# Nanobody variants against glycine cleavage system H protein

The surface this nanobody covers on the glycine cleavage system H protein of Hyphomicrobium is built largely from a loop and helix near the C terminus. Beside them lie a stretch near the N terminus and a patch from the middle of the chain that mixes acidic and nonpolar side chains.

Target sequence: MPSSLSDEIGFHPCHLWVRRCSEPGEAHVGLSDFAQKQLGKIMYVDLPQTGTSIEADIPFGTVESFKVVSELLAPVSGVVVDVNGSLKGQANLLNDDCYGAGWLVRIRVDENADLSPLLTADAYMQMLGAKAR

Starting nanobody: ELQLVESGGGLVQAGGSLTVSCAASGFTISTNVVGWSRQAPGKERELVAMILLSGRIRYADTVEGRFTISRDNAKNTLYLQMNSLKPEDTAMYYCVALLRPGGSARGLSSVYWGQGTQVTVSG

Modelled complex:
Amino acid sequence: MPSSLSDEIGFHPCHLWVRRCSEPGEAHVGLSDFAQKQLGKIMYVDLPQTGTSIEADIPFGTVESFKVVSELLAPVSGVVVDVNGSLKGQANLLNDDCYGAGWLVRIRVDENADLSPLLTADAYMQMLGAKAR
Amino acid sequence: ELQLVESGGGLVQAGGSLTVSCAASGFTISTNVVGWSRQAPGKERELVAMILLSGRIRYADTVEGRFTISRDNAKNTLYLQMNSLKPEDTAMYYCVALLRPGGSARGLSSVYWGQGTQVTVSG
């Protein structure tokens, strides 16, 4: 049971994850393993600039695979404080290391953000029909 | 006591239509993320439709354009209107809700679902 990972990371049902940073009130956002597998090989990602406000359930960017262009829905409301510059020229990080080097943005989460849509890792895996590992 | 009770399943011919419903009690569907999943025999469970807290609706690619999720907040009931049904849509359909244990605003949610209603598409 990956209890320590479950405590650190929350999953939005639209398949983005949110993980708290050491900086208070900040979090990284990325694609779940389920999402990157569904997309296949990712070719491009279009992300907002730092300083941009994003709102829960509103698109904040896009991702393009060889199969499809998909909107990235914000899993929580906040302000973008960093964008993963490594994805420029290395979009494959979203496939190869989606929970690590393949993060999308770091945000300062709004003080009153509603975190109720975020699932534990175990609950997310149950929603997908797979056993949690 | 939380309950999700699905109904409206049945046998329908390919190309036909069917609406399934889910009566919820013990929580308010308008203030929680709710949706529908399905499981065909021998297959993994698939999330087919969902209403997010904003009211934004998401569909699985396999059903988009054919299925419509809706809710009646006065009846605390969730619906799935299924049109242009295919044999591949044959499955047990489950109402799902994302709820926090104990109602904490800071905790992460768990997934709750009912016992399901069977939809069988022949032809």

All structures and binding effects described here are computed predictions, not measurements. Numbering runs sequentially along each chain and follows no antibody scheme.

At the start, the binder's CDR3 lies along target residues S116 to M127, while CDR2 reaches target H12 to C14, D57, L73 and P117. CDR1 also meets target P117, and the framework rests against the helix. The starting design is the first running best.

## Variant 1: M to V at position 50 and L to V at position 98

Binder M50 in CDR2 rests on target P13, and L98 in CDR3 contacts target P13, P117 and L119. Together the changes are predicted to be neutral, and neither is kept.

Both valines lose P13: V50 only grazes target C14, while V98 retains P117 and L119. Binder R45 gains contact with target G129, which may offset the lost packing.

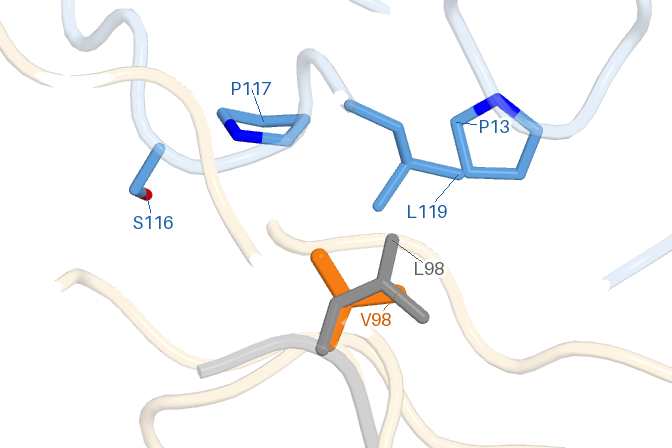
L to V at position 98, with the old side chain in gray, the new one in orange, and target P13, S116, P117 and L119 in blue. Throughout, dashed lines are the polar contacts of just the one model drawn; the description keeps to bonds found in a majority of the models.

## Variant 2: S to K at position 110

Binder S110 in CDR3 only brushes target L119 and A123. With lysine, the modelled interaction is about the same, so serine stays.

K110 makes the same faint contacts, suggesting that this side chain contributes little. Elsewhere, binder L52 loses contact with target H12.

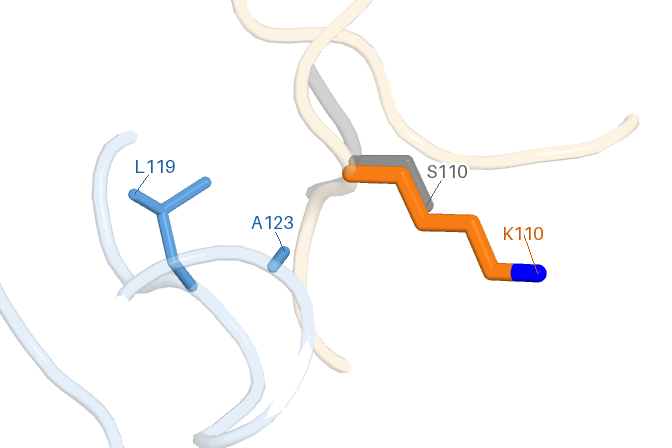
S to K at position 110, beside target L119 and A123.

## Variant 3: R to N at position 56

Binder R56 in CDR2 lightly touches target D57, P59 and L73. The change is predicted to be deleterious and is dropped.

The variant cannot be placed reliably on the target, so its contacts are unknown. A long, positive side chain may suit this acidic patch even without close packing.

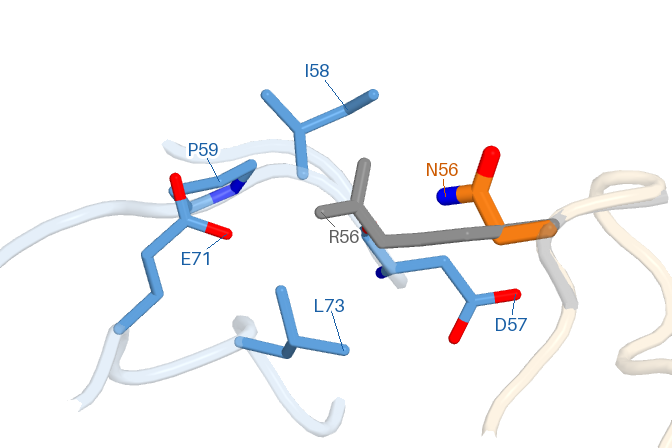
R to N at position 56, overlaid on the earlier design's pose near target D57, P59, E71 and L73.

## Variant 4: S to G at position 54 and L to G at position 98

Binder S54 in CDR2 sits against target D57 and hydrogen-bonds to it through both backbone and side chain. Binder L98 meets target P13, P117 and L119. The modelled interaction gets much weaker, and the running best stands.

No dependable binding arrangement emerges. The glycines remove a hydroxyl and a nonpolar side chain and may loosen both loops, but this variant alone cannot divide the cost between them.

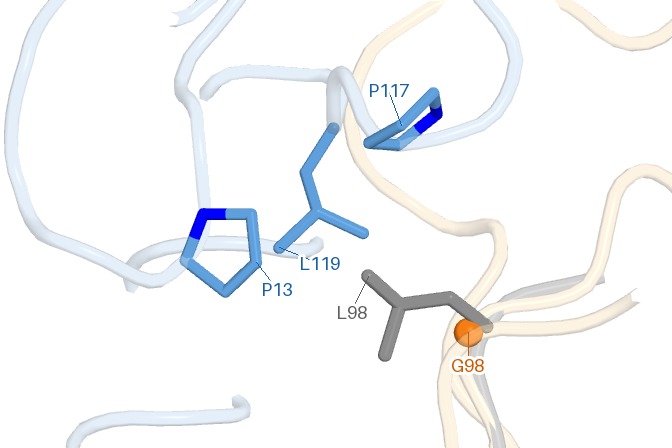
L to G at position 98, overlaid on the earlier design's pose with target P13, P117 and L119.

## Variant 5: I to F at position 29

Binder I29 in CDR1 has no consistent contact with the target. The predicted effect is neutral, and isoleucine remains.

F29 also stays out of the interface, which probably explains the tolerance. Binder L98 loses contact with target P117 at no evident cost.

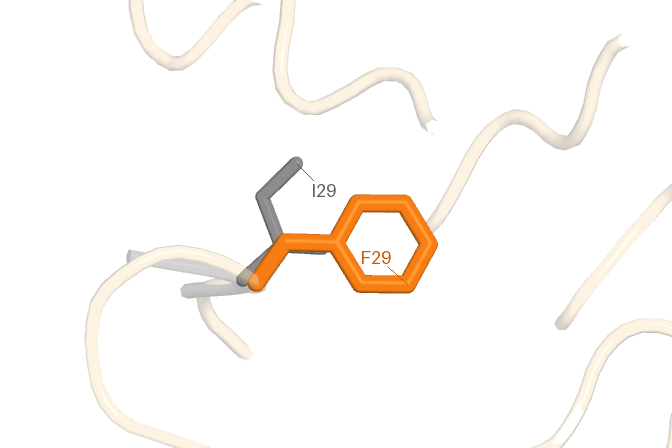
I to F at position 29, with no target residue near enough to draw.

## Variant 6: S to G at position 54

Here binder S54, the hydrogen-bonding partner of target D57, changes alone. The modelled interaction weakens, so serine is retained.

The complex has no reliable geometry, but loss of the hydroxyl's bond to D57 is a likely cause. The penalty is smaller than in variant 4, suggesting that glycine at position 98 adds harm there.

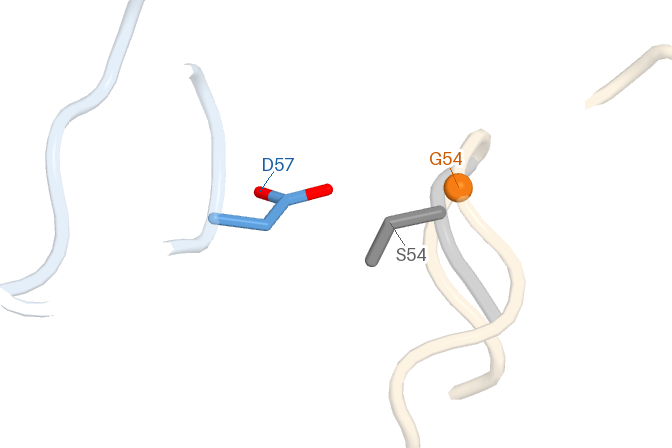
S to G at position 54, next to target D57.

## Variant 7: L to F at position 108

Binder L108 in CDR3 lies against target G10, L118 and T120. Phenylalanine is predicted to be neutral and is not carried forward.

The ring keeps those partners and adds target I9 and L119. There appears to be room for a larger nonpolar group, though leucine may already supply the useful packing.

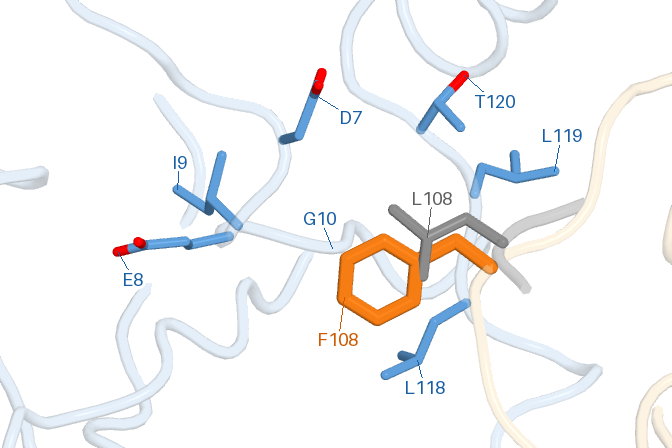
L to F at position 108, among target I9, G10, L118, L119 and T120.

## Variant 8: R to V at position 58

Binder R58 in CDR2 leans on target L73. The change is predicted to be beneficial, and this variant becomes the running best.

V58 only skims target C14 and L73, and binder L98 loses target P117, so added packing at the changed position does not explain the gain. In this design, however, binder R56 forms a salt bridge with target E71. Removing a bulky positive neighbor may help it settle there.

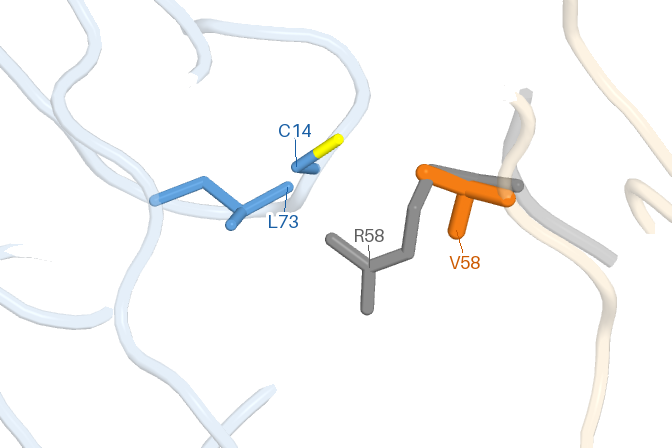
R to V at position 58, near target C14 and L73.

## Variant 9: R to L at position 100

In the running best, now carrying V58, binder R100 in CDR3 contacts target S116. Leucine makes the modelled interaction much weaker and is discarded.

The binder's placement becomes uncertain. Arginine may suit the polar surroundings of target S116 and nearby D114, where leucine offers neither charge nor side-chain hydrogen bonds.

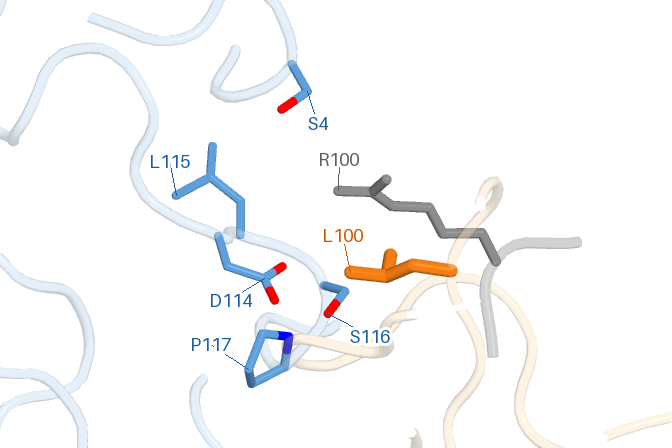
R to L at position 100, overlaid on the earlier design's pose near target S4, D114, S116 and P117.

## Variant 10: R to H at position 56

Binder R56 now lies against target P59 and L73 and forms the salt bridge with E71. Histidine is predicted to be strongly deleterious, so arginine stays.

H56 keeps only a glancing contact with L73. Shorter and mostly uncharged, it probably cannot replace either the ion pair or the packing of arginine's long stem.

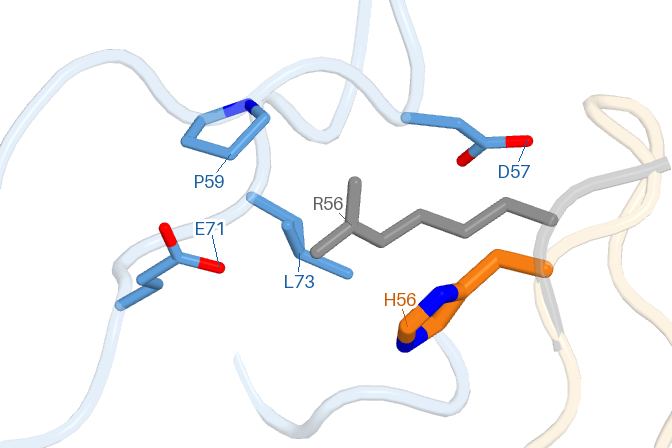
R to H at position 56, with target D57, P59, E71 and L73.

## Variant 11: L to Y at position 98 and V to A at position 111

In CDR3, binder L98 touches target P13 and L119, while binder V111 touches target L119, A123 and M127. The modelled interaction becomes far weaker, and both changes are dropped.

No trustworthy arrangement is available to inspect. Tyrosine may push a hydroxyl into a nonpolar patch, and alanine may leave a gap against the helix. Either or both could be responsible.

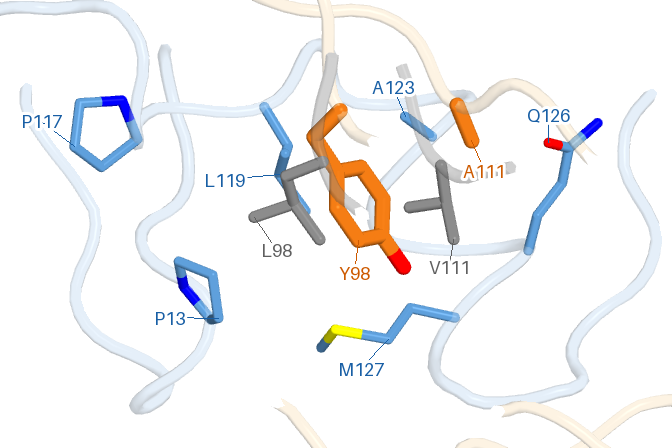
L to Y at position 98 and V to A at position 111, with target P13, L119, A123 and M127.

## Variant 12: R to N at position 56

This change is now made alongside V58, where binder R56 engages target P59, E71 and L73. The prediction is strongly deleterious, leaving the running best in place.

The variant again lacks a reliable placement. The drop is larger than in variant 3, plausibly because there is now a salt bridge to lose, which a short, neutral amide cannot supply.

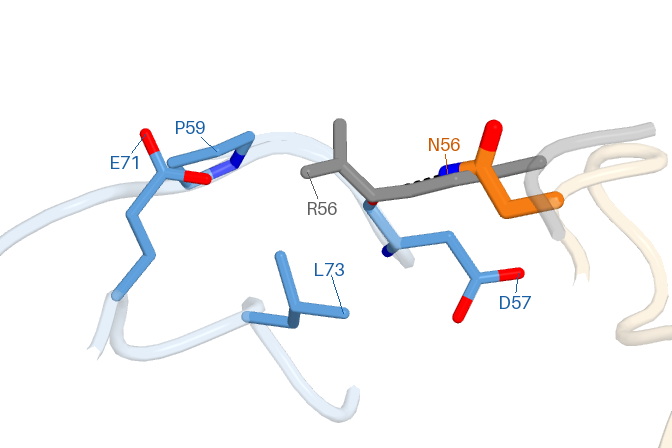
R to N at position 56, beside target D57, P59, E71 and L73.

## Variant 13: L to F at position 98 and G to P at position 102

Binder L98 contacts target P13 and L119, whereas G102, also in CDR3, makes no lasting target contact. The modelled interaction gets stronger, and both changes join V58 in the running best.

F98 keeps P13 and L119 and also reaches target M127, while P102 stays off the target. The ring may fill the nonpolar patch more fully, and proline may stiffen the loop. Neither is tested alone, so the gain belongs to the pair.

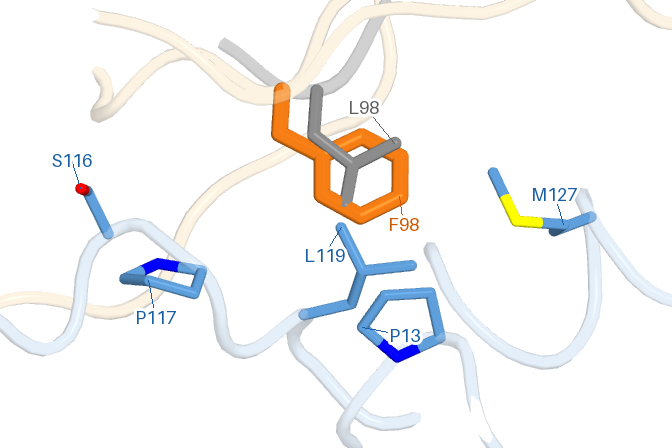
L to F at position 98, with target P13, S116, P117, L119 and M127.

## Variant 14: R to M at position 106

Binder R106 in CDR3 has no regular partner on the target. Methionine is predicted to be highly deleterious and is not kept.

M106 gains contact with target E8, so the contacts do not account for the loss. One possibility is that arginine provides longer-range attraction to the acidic target residues D7 and E8.

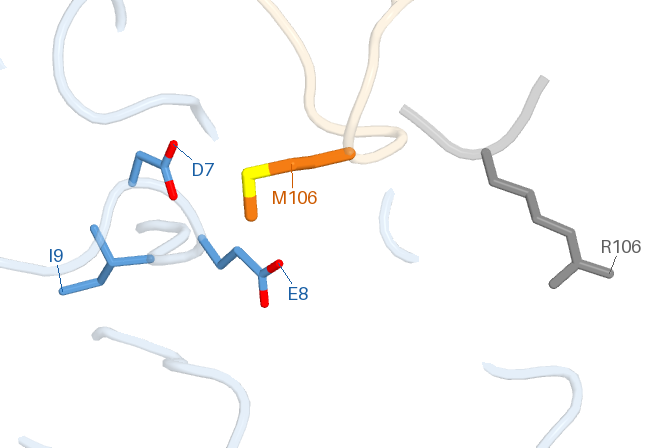
R to M at position 106, with the old binder overlaid on the new pose near target D7, E8 and I9.

## Variant 15: I to T at position 57

Binder I57 in CDR2 makes no persistent contact with the target. Threonine is predicted to be beneficial and enters the running best.

T57 has no steady target partner either, and binder L52 loses target H12, leaving the gain unexplained by contacts. An indirect effect on the shape of CDR2 is possible.

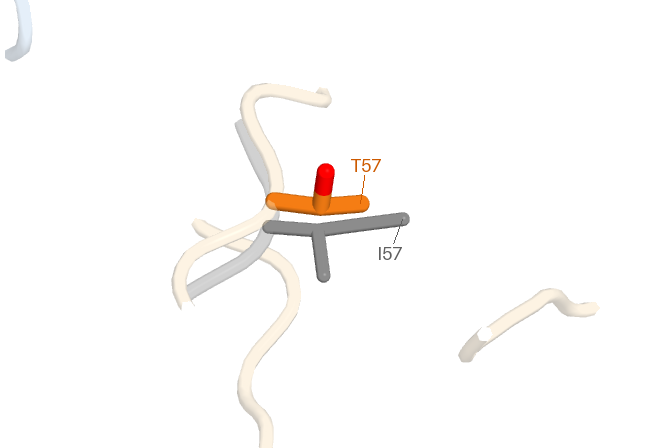
I to T at position 57, with no target residue within drawing range.

## The overall best design and what the predictions favor

Variant 15 is the overall best, with a modelled interaction far stronger than the start's and a confidently predicted interface. It carries I to T at position 57, R to V at position 58, L to F at position 98 and G to P at position 102.

Final nanobody: ELQLVESGGGLVQAGGSLTVSCAASGFTISTNVVGWSRQAPGKERELVAMILLSGRTVYADTVEGRFTISRDNAKNTLYLQMNSLKPEDTAMYYCVAFLRPPGSARGLSSVYWGQGTQVTVSG

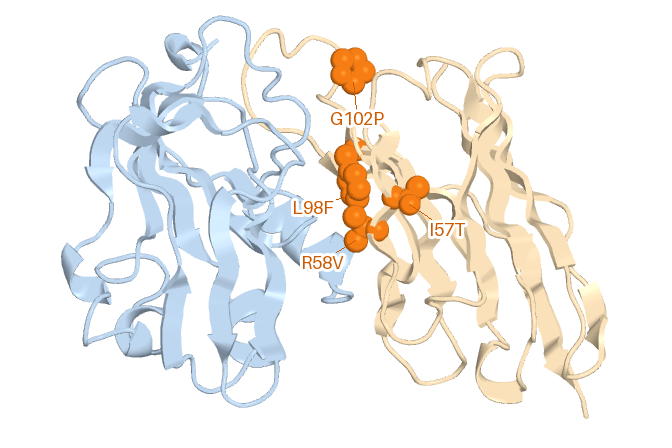
The whole final complex, with the target in pale blue, the binder in pale orange and the side chains that differ from the start as orange spheres.

At target D57 and E71, the predictions favor a hydrogen-bonding serine at binder position 54 and a long, positive arginine at 56. Beside them, threonine is preferred to isoleucine at 57, and valine to arginine at 58.

Across target P13, L119 and the helix, they favor nonpolar packing: binder F98, accompanied by P102, with V111 and framework L47 and W113 covering the helix. Binder position 108 accepts leucine or phenylalanine. Binder S109, never varied, pairs its backbone with target L118 and T120 in both the starting and final designs.

The predictions disfavor glycine at binder position 54, histidine or asparagine at 56, and the pairings of G54 with G98 and Y98 with A111. They also favor keeping arginine at 100 and 106 over the nonpolar replacements tried, even though these residues make little direct contact.